Nanobody design against a bacterial ChsH2 C-terminal OB-fold domain-containing protein

Target sequence, possibly one domain of the protein: MAAEKREVILKEGLWSDERSTGGEVQLLGSECLDCGEVFSAPREIGLCGYCQSKNLKSIRLSTRGKIYSYTVIMQRPPVYYQGPVPYAIGFVELPEGVRVETLFTDCNFDDLQIGLEVELVLRKLHQDEAGNDVITYMFRPAA

Starting nanobody, numbered sequentially like the target: EVQLVESGGGLVQAGGSLRLSCVASGITIEYHLLAWYRQPPGNERDWVATIFGGGTMYADSVKGRFTVSRDNAKNTLYLQMNSLEPEDTATYYCWDLFTQIWGQGTLVTVSS

Co-folded model of the target and the binder:
Amino acid sequence: MAAEKREVILKEGLWSDERSTGGEVQLLGSECLDCGEVFSAPREIGLCGYCQSKNLKSIRLSTRGKIYSYTVIMQRPPVYYQGPVPYAIGFVELPEGVRVETLFTDCNFDDLQIGLEVELVLRKLHQDEAGNDVITYMFRPAA
Amino acid sequence: EVQLVESGGGLVQAGGSLRLSCVASGITIEYHLLAWYRQPPGNERDWVATIFGGGTMYADSVKGRFTVSRDNAKNTLYLQMNSLEPEDTATYYCWDLFTQIWGQGTLVTVSS
Repeated sequence: MAAEKREVILKEGLWSDERSTGGEVQLLGSECLDCGEVFSAPREIGLCGYCQSKNLKSIRLSTRGKIYSYTVIMQRPPVYYQGPVPYAIGFVELPEGVRVETLFTDCNFDDLQIGLEVELVLRKLHQDEAGNDVITYMFRPAA
Repeated sequence: EVQLVESGGGLVQAGGSLRLSCVASGITIEYHLLAWYRQPPGNERDWVATIFGGGTMYADSVKGRFTVSRDNAKNTLYLQMNSLEPEDTATYYCWDLFTQIWGQGTLVTVSS
């Protein structure tokens, strides 16, 4: 039997994927247990950016946020991106107060605007040399 | 294997200048979406600047003082930092959006 192409994740530790148990895909972040501030990305930072406490816990972030800033890129993308051209990048602000740099997808880029509600999705970024689809997080306009 | 390696950090007096370098291997940085982030002592990483094909973006705190650029022949990202302030003291990291890879960082200390 021929080997099937697989989906592989771009990088460990960026999101949790609970869809197999009825949950959802969520970006990972950190919460300071002493002051309550929330930060993007779990952990290797080691200290709270507000109060300098080492008491951080890993958390799952909200799946919806609002566009904080964006730009549309007209130039040819690198081989590590196999989506349409033009494409859009920017920052999404989540309710926890963190900002995430991301690609935008599943949209007419003329419809993007600061403050637009967007939601987290997983999408193919490119295909690797072994033929696997490399998956990463992106954001799309919320339904 | 993709690697990003920063250099050029050091001690500088307020009002001074430094140029940071980030040498990439395992990717060709042309048309990549590359960013500088910085982590002040005891704080979280903050975005500084992003370079993409045909353009740049800057955090408000560095606009007019910092310039991001790249040299495709040397596969190197640069951050020119002018008019440095003590608040610019941080470990500076380069990062690539498409690979999500971070460099190891280079420390910049701005004395008053």

All structures were computed, and every effect on binding was a prediction from the modelled interface rather than a measurement.

The first round tried A35R in CDR1, which was predicted to make binding much weaker. The binder's Ala35 had only grazed target Glu101, and with arginine there was no reliable pose. Despite the opposite charges, the long side chain may not have fitted. The starting design remained the parent.

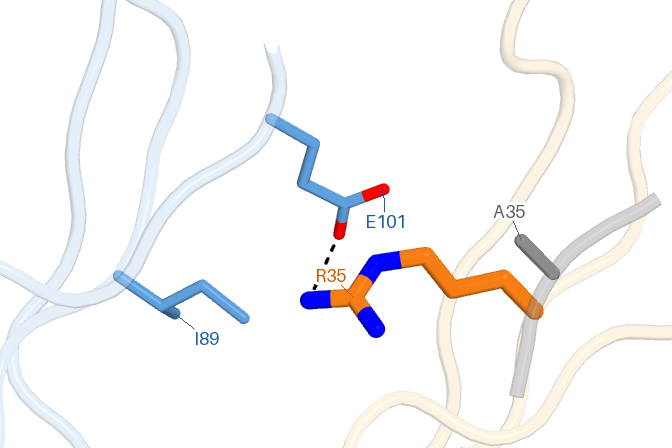
A35R beside target Ile89 and Glu101, with the old side chain in gray, the new one in orange and target residues in blue. Only one of the repeated predictions is pictured each time, with dashes for its possible hydrogen bonds; the description keeps to bonds found in a majority of the models.

With F98Y in CDR3, the predicted affinity for the target fell sharply. The binder's Phe98 had nestled among target Pro78, Tyr80, Tyr81, Tyr87, Leu103 and Leu125, but the variant could not be placed with confidence. An added hydroxyl probably suited these largely nonpolar surroundings poorly, so phenylalanine stayed.

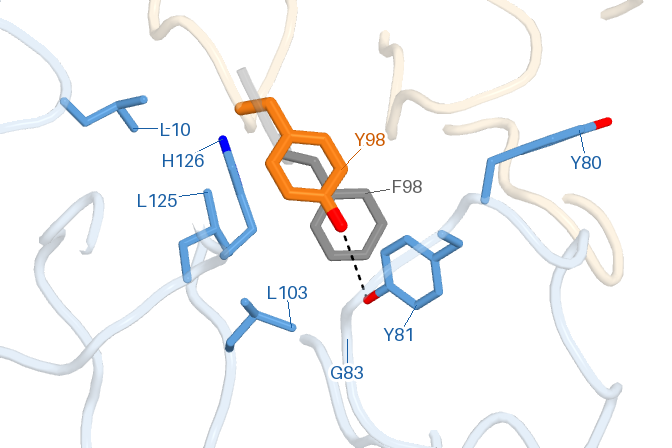
F98Y with target Leu10, Tyr80, Tyr81, Leu103 and Leu125.

Per the model, G54E in CDR2 probably boosted affinity. Glycine had scarcely reached target Gln75, whereas glutamate lay against it, plausibly a good match between polar side chains. The pose also shifted, so that contact may not have been the whole explanation. Binder Tyr31 moved from target Pro78 to Val79 and Tyr80, and binder Leu33 met target Glu101, while binder Tyr37 lost its hydrogen bond to Glu101. This variant became the parent.

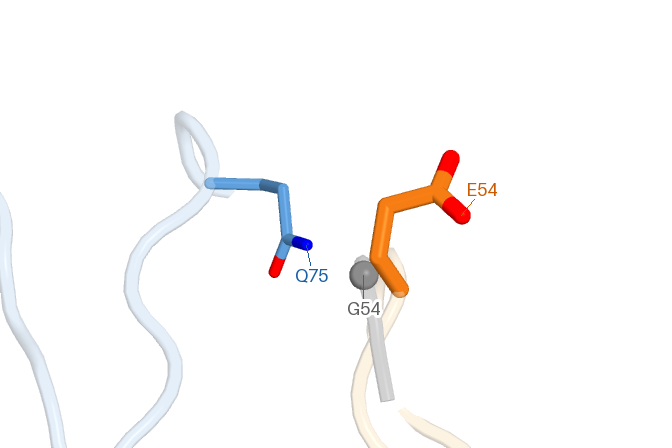
G54E near target Gln75, with the old binder laid onto the new pose.

With E54Y, the binder's modelled hold on the target loosened greatly. The parent's Glu54 had rested on target Gln75, but tyrosine gave no dependable pose, perhaps because its rigid ring was too bulky there. The edit was dropped.

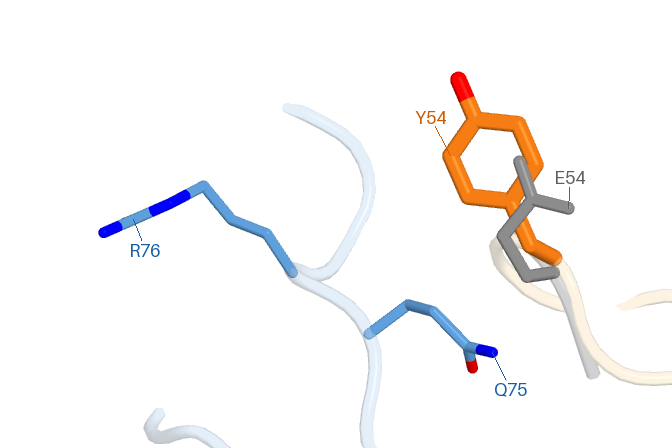
E54Y near target Gln75 and Arg76, with the variant laid onto the parent's pose.

E54L was predicted to make binding far weaker. The glutamate's contact with target Gln75 again gave way to an uncertain pose. Since glycine had been tolerated, the site seemed to disfavor large hydrophobic groups without strictly requiring a charge. Glu54 was kept.

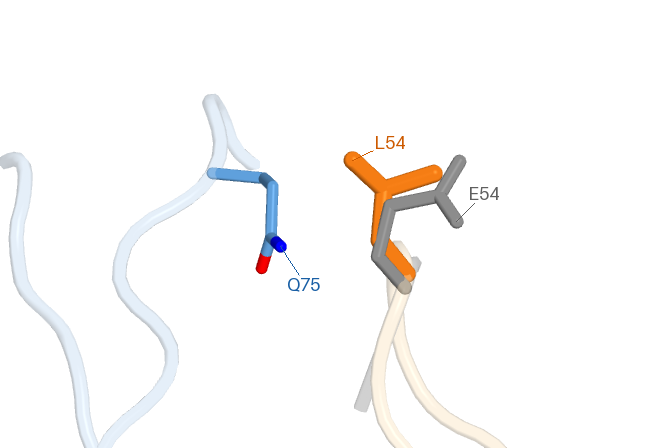
E54L near target Gln75, with the variant laid onto the parent's pose.

With F52V in CDR2, the computed affinity fell. In the parent's shifted pose, Phe52 sat among target Pro78, Tyr81, Tyr87, Ile89 and Leu103, whereas valine reached only Ile73. Binder Tyr37 regained its hydrogen bond to target Glu101, but that apparently did not make up for vacating the hydrophobic pocket. The parent stood.

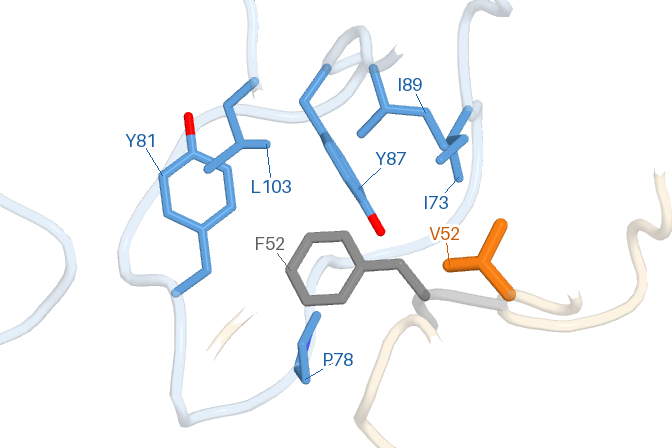
F52V with target Ile73, Pro78, Tyr81, Tyr87, Ile89 and Leu103.

Per the model, W95D in CDR3 probably lowered affinity a great deal. The binder's Trp95 had leaned on target Glu101, and the variant had no trustworthy pose. Aspartate removed a broad ring and would have put one negative charge near another, either of which could explain the result. Tryptophan stayed.

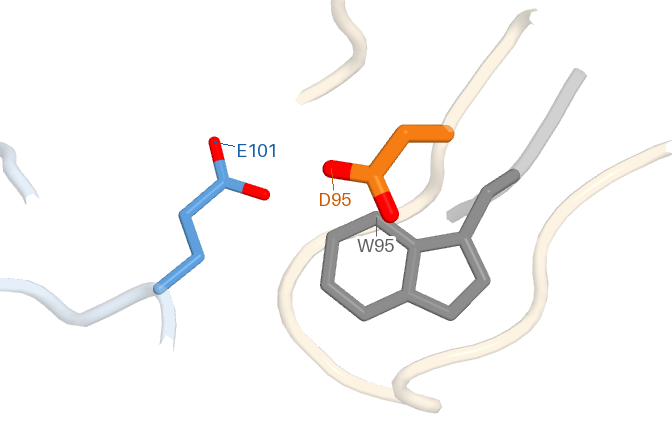
W95D beside target Glu101.

With L97F in CDR3, the predicted hold on the target tightened. Leucine had touched target Thr102 and Tyr137, and phenylalanine kept both while adding Leu103 and Thr136. The larger ring probably filled this space better, even though binder Gln100 lost its hydrogen bond to target Tyr137 and binder Phe98 left Leu103. The edit was carried forward into the new parent.

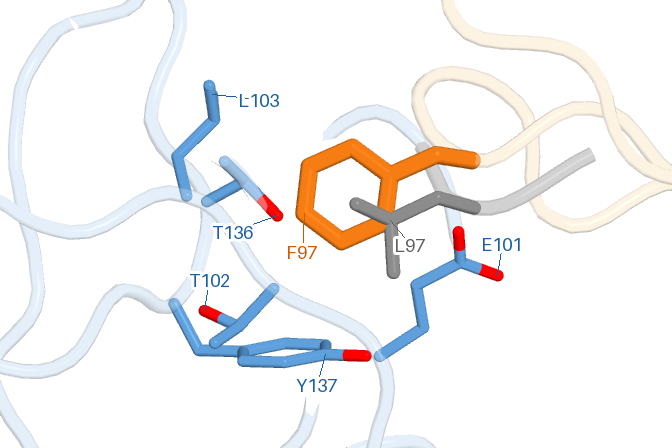
L97F with target Glu101, Thr102, Leu103, Thr136 and Tyr137.

G53K in CDR2 was predicted to weaken binding considerably. The binder's Gly53 had just brushed target Pro78 and Tyr87, and lysine left the pose unresolved. There may have been no room for a long side chain, and the edit was discarded.

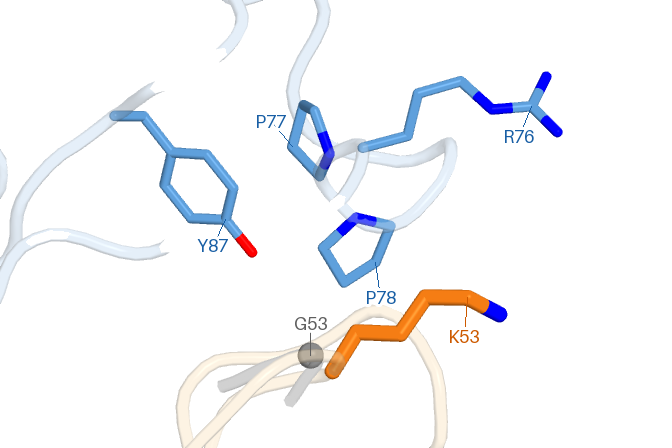
G53K near target Arg76, Pro77, Pro78 and Tyr87, with the variant laid onto the parent's pose.

With G55E in CDR2, the modelled affinity dropped steeply. Glycine had made only a glancing contact with target Ile73, and glutamate did no more with Thr71. The pose shifted, taking binder Trp47 off target Phe91 and moving binder Tyr31 from target Val79 to Ile73. The edit seemed to disturb the fit while adding little of its own, so Gly55 remained.

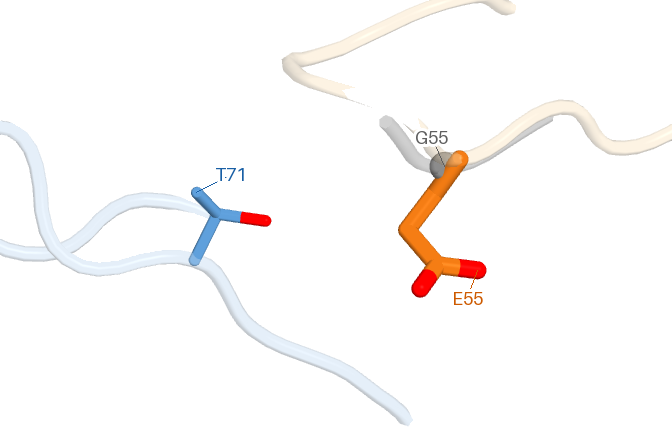
G55E near target Thr71, with the old binder laid onto the new pose.

Per the model, G53D probably cut affinity severely. Replacing the glycine beside target Pro78 and Tyr87 again yielded no credible pose. Similar results with opposite charges suggested a limit of space or backbone shape, although no neutral residue was tried. The parent was unchanged.

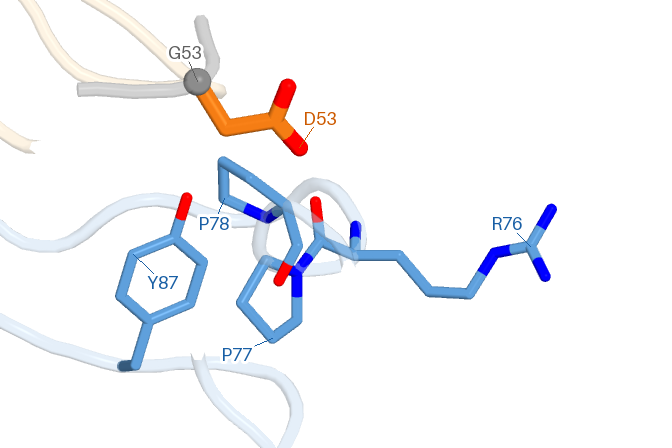
G53D near target Arg76, Pro77, Pro78 and Tyr87, with the variant laid onto the parent's pose.

With T50N, T56I and Q100Y together, the computed hold on the target tightened. In CDR2, binder Asn50 preserved threonine's hydrogen bond to target Glu101, and Ile56 made no lasting contact where threonine had skimmed target Thr71. In CDR3, binder Tyr100 gave up glutamine's backbone hydrogen bond to target Lys11 but still lay against Lys11 and Leu14. It also reached target Pro42 and hydrogen bonded to Tyr137. A ring with a polar tip plausibly suited that mixed surface, but no edit could be credited alone. All three passed into the new parent.

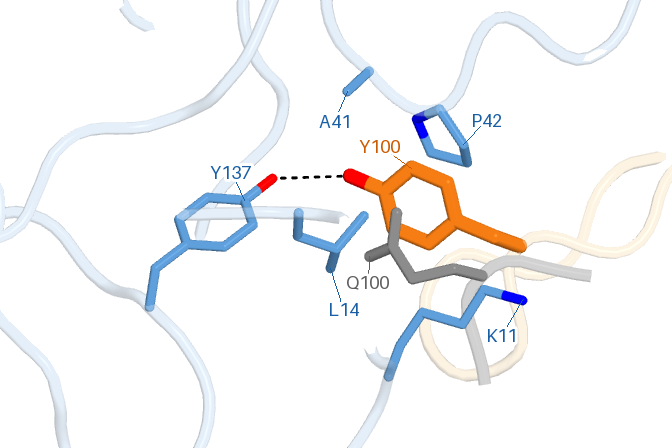
Q100Y with target Lys11, Leu14, Ala41, Pro42 and Tyr137.

E30M, F52N and F98L together were predicted to make binding much weaker. Binder Glu30 had hardly met target Pro78, but Phe52 had filled its pocket and Phe98 had lain against target Leu10, Tyr80 and Leu125. No convincing pose emerged. Losing both rings was a likely cause, though the edits were not separated, and none was kept.

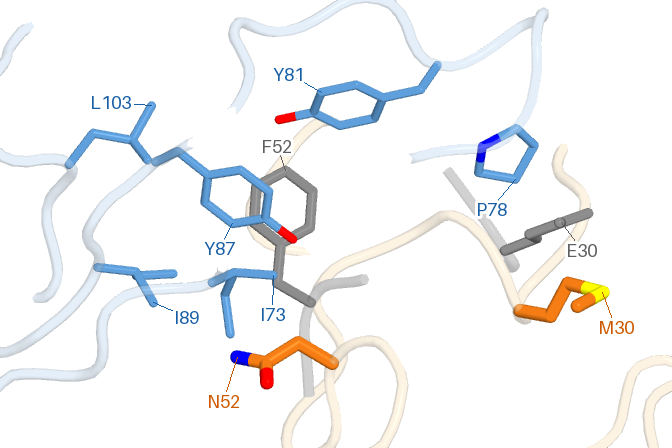
F52N and E30M with target Ile73, Pro78, Tyr81, Tyr87, Ile89 and Leu103.

With L33I, N50G and F52I, the expected affinity fell a long way. The set reshaped binder Leu33, which had touched target Ile89 and Glu101, removed the side chain of binder Asn50 that bonded to Glu101, and shrank the Phe52 ring to isoleucine. The variant could not be positioned reliably. The result was consistent with F52V, but any of the edits could have contributed. The parent was retained.

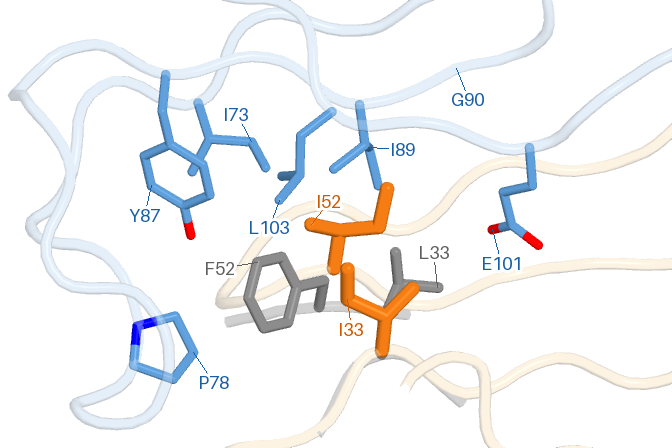
F52I and L33I with target Pro78, Tyr87, Ile89, Glu101 and Leu103, with the variant laid onto the parent's pose.

Per the model, L33F, F97L and Y100R together probably lowered affinity greatly. Binder Phe33 met the same target residues as leucine had, while Leu97 kept target Glu101 but lost Tyr137. Binder Arg100 touched target Leu14 and Tyr137 and hydrogen bonded to the Ser40 backbone, but gave up Lys11, Pro42 and the hydrogen bond to Tyr137. Framework Glu44 of the binder also lost its salt bridge to target Arg43 and its contacts with Phe39 and Tyr50. These combined losses may have accounted for the drop, and the set was discarded.

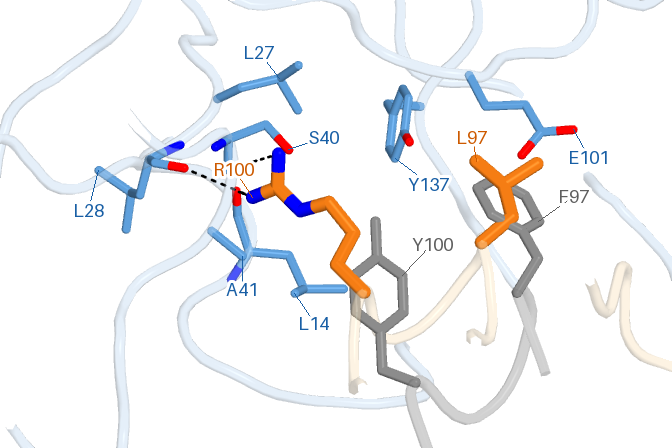
Y100R and F97L with target Leu14, Ser40, Ala41, Glu101 and Tyr137.

With Y31W, F98L and Y100N, the predicted hold on the target loosened drastically. Binder Tyr31 had rested on target Val79, Phe98 on Leu10, Tyr80 and Leu125, and Tyr100 on Lys11, Leu14 and Pro42. The variant's pose was uncertain. Smaller CDR3 side chains may have left gaps, but the tryptophan could not be ruled out as a cause. The parent stayed.

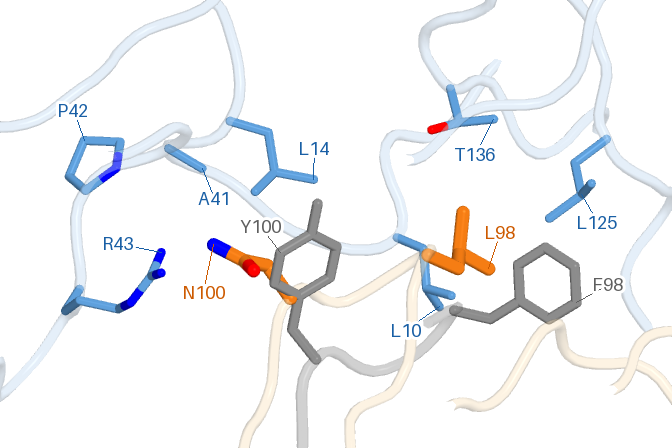
F98L and Y100N with target Leu10, Leu14, Pro42, Arg43 and Leu125.

The best design carried T50N, G54E, T56I, L97F and Q100Y. It had a confidently modelled interface and was predicted to bind far better than the starting nanobody.

Its sequence was: EVQLVESGGGLVQAGGSLRLSCVASGITIEYHLLAWYRQPPGNERDWVANIFGEGIMYADSVKGRFTVSRDNAKNTLYLQMNSLEPEDTATYYCWDFFTYIWGQGTLVTVSS

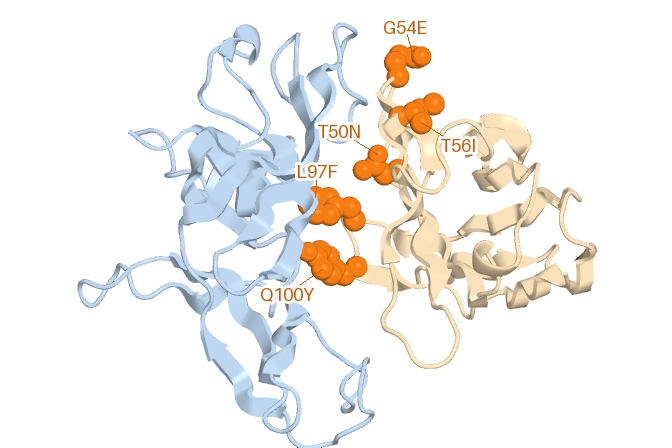
The final complex, with the target in pale blue, the binder in pale orange and side chains that differ from the start as orange spheres.

Overall, the predictions favored a binder that brought aromatic rings to the target's hydrophobic patches. Binder Phe52 filled the pocket around target Pro78, Tyr81, Tyr87, Ile89 and Leu103, binder Phe98 covered target Leu10, Tyr80 and Leu125, and binder Phe97 and Trp95 both did better than the alternatives tried near target Glu101. Tyrosine at binder position 100 appeared to suit target Leu14, Pro42 and Tyr137, though it was only tested alongside other edits. Among polar contacts, the favored designs had glutamate at binder position 54 against target Gln75 and a small hydrogen bond donor at 50 for target Glu101. The best also used its framework, with Glu44 pairing with target Arg43 and Trp47 resting on target Phe91.

The predictions argued against charged replacements for binder Ala35, Gly53, Gly55 or Trp95, large hydrophobic side chains at 54, a smaller residue at 52 and an added hydroxyl at 98.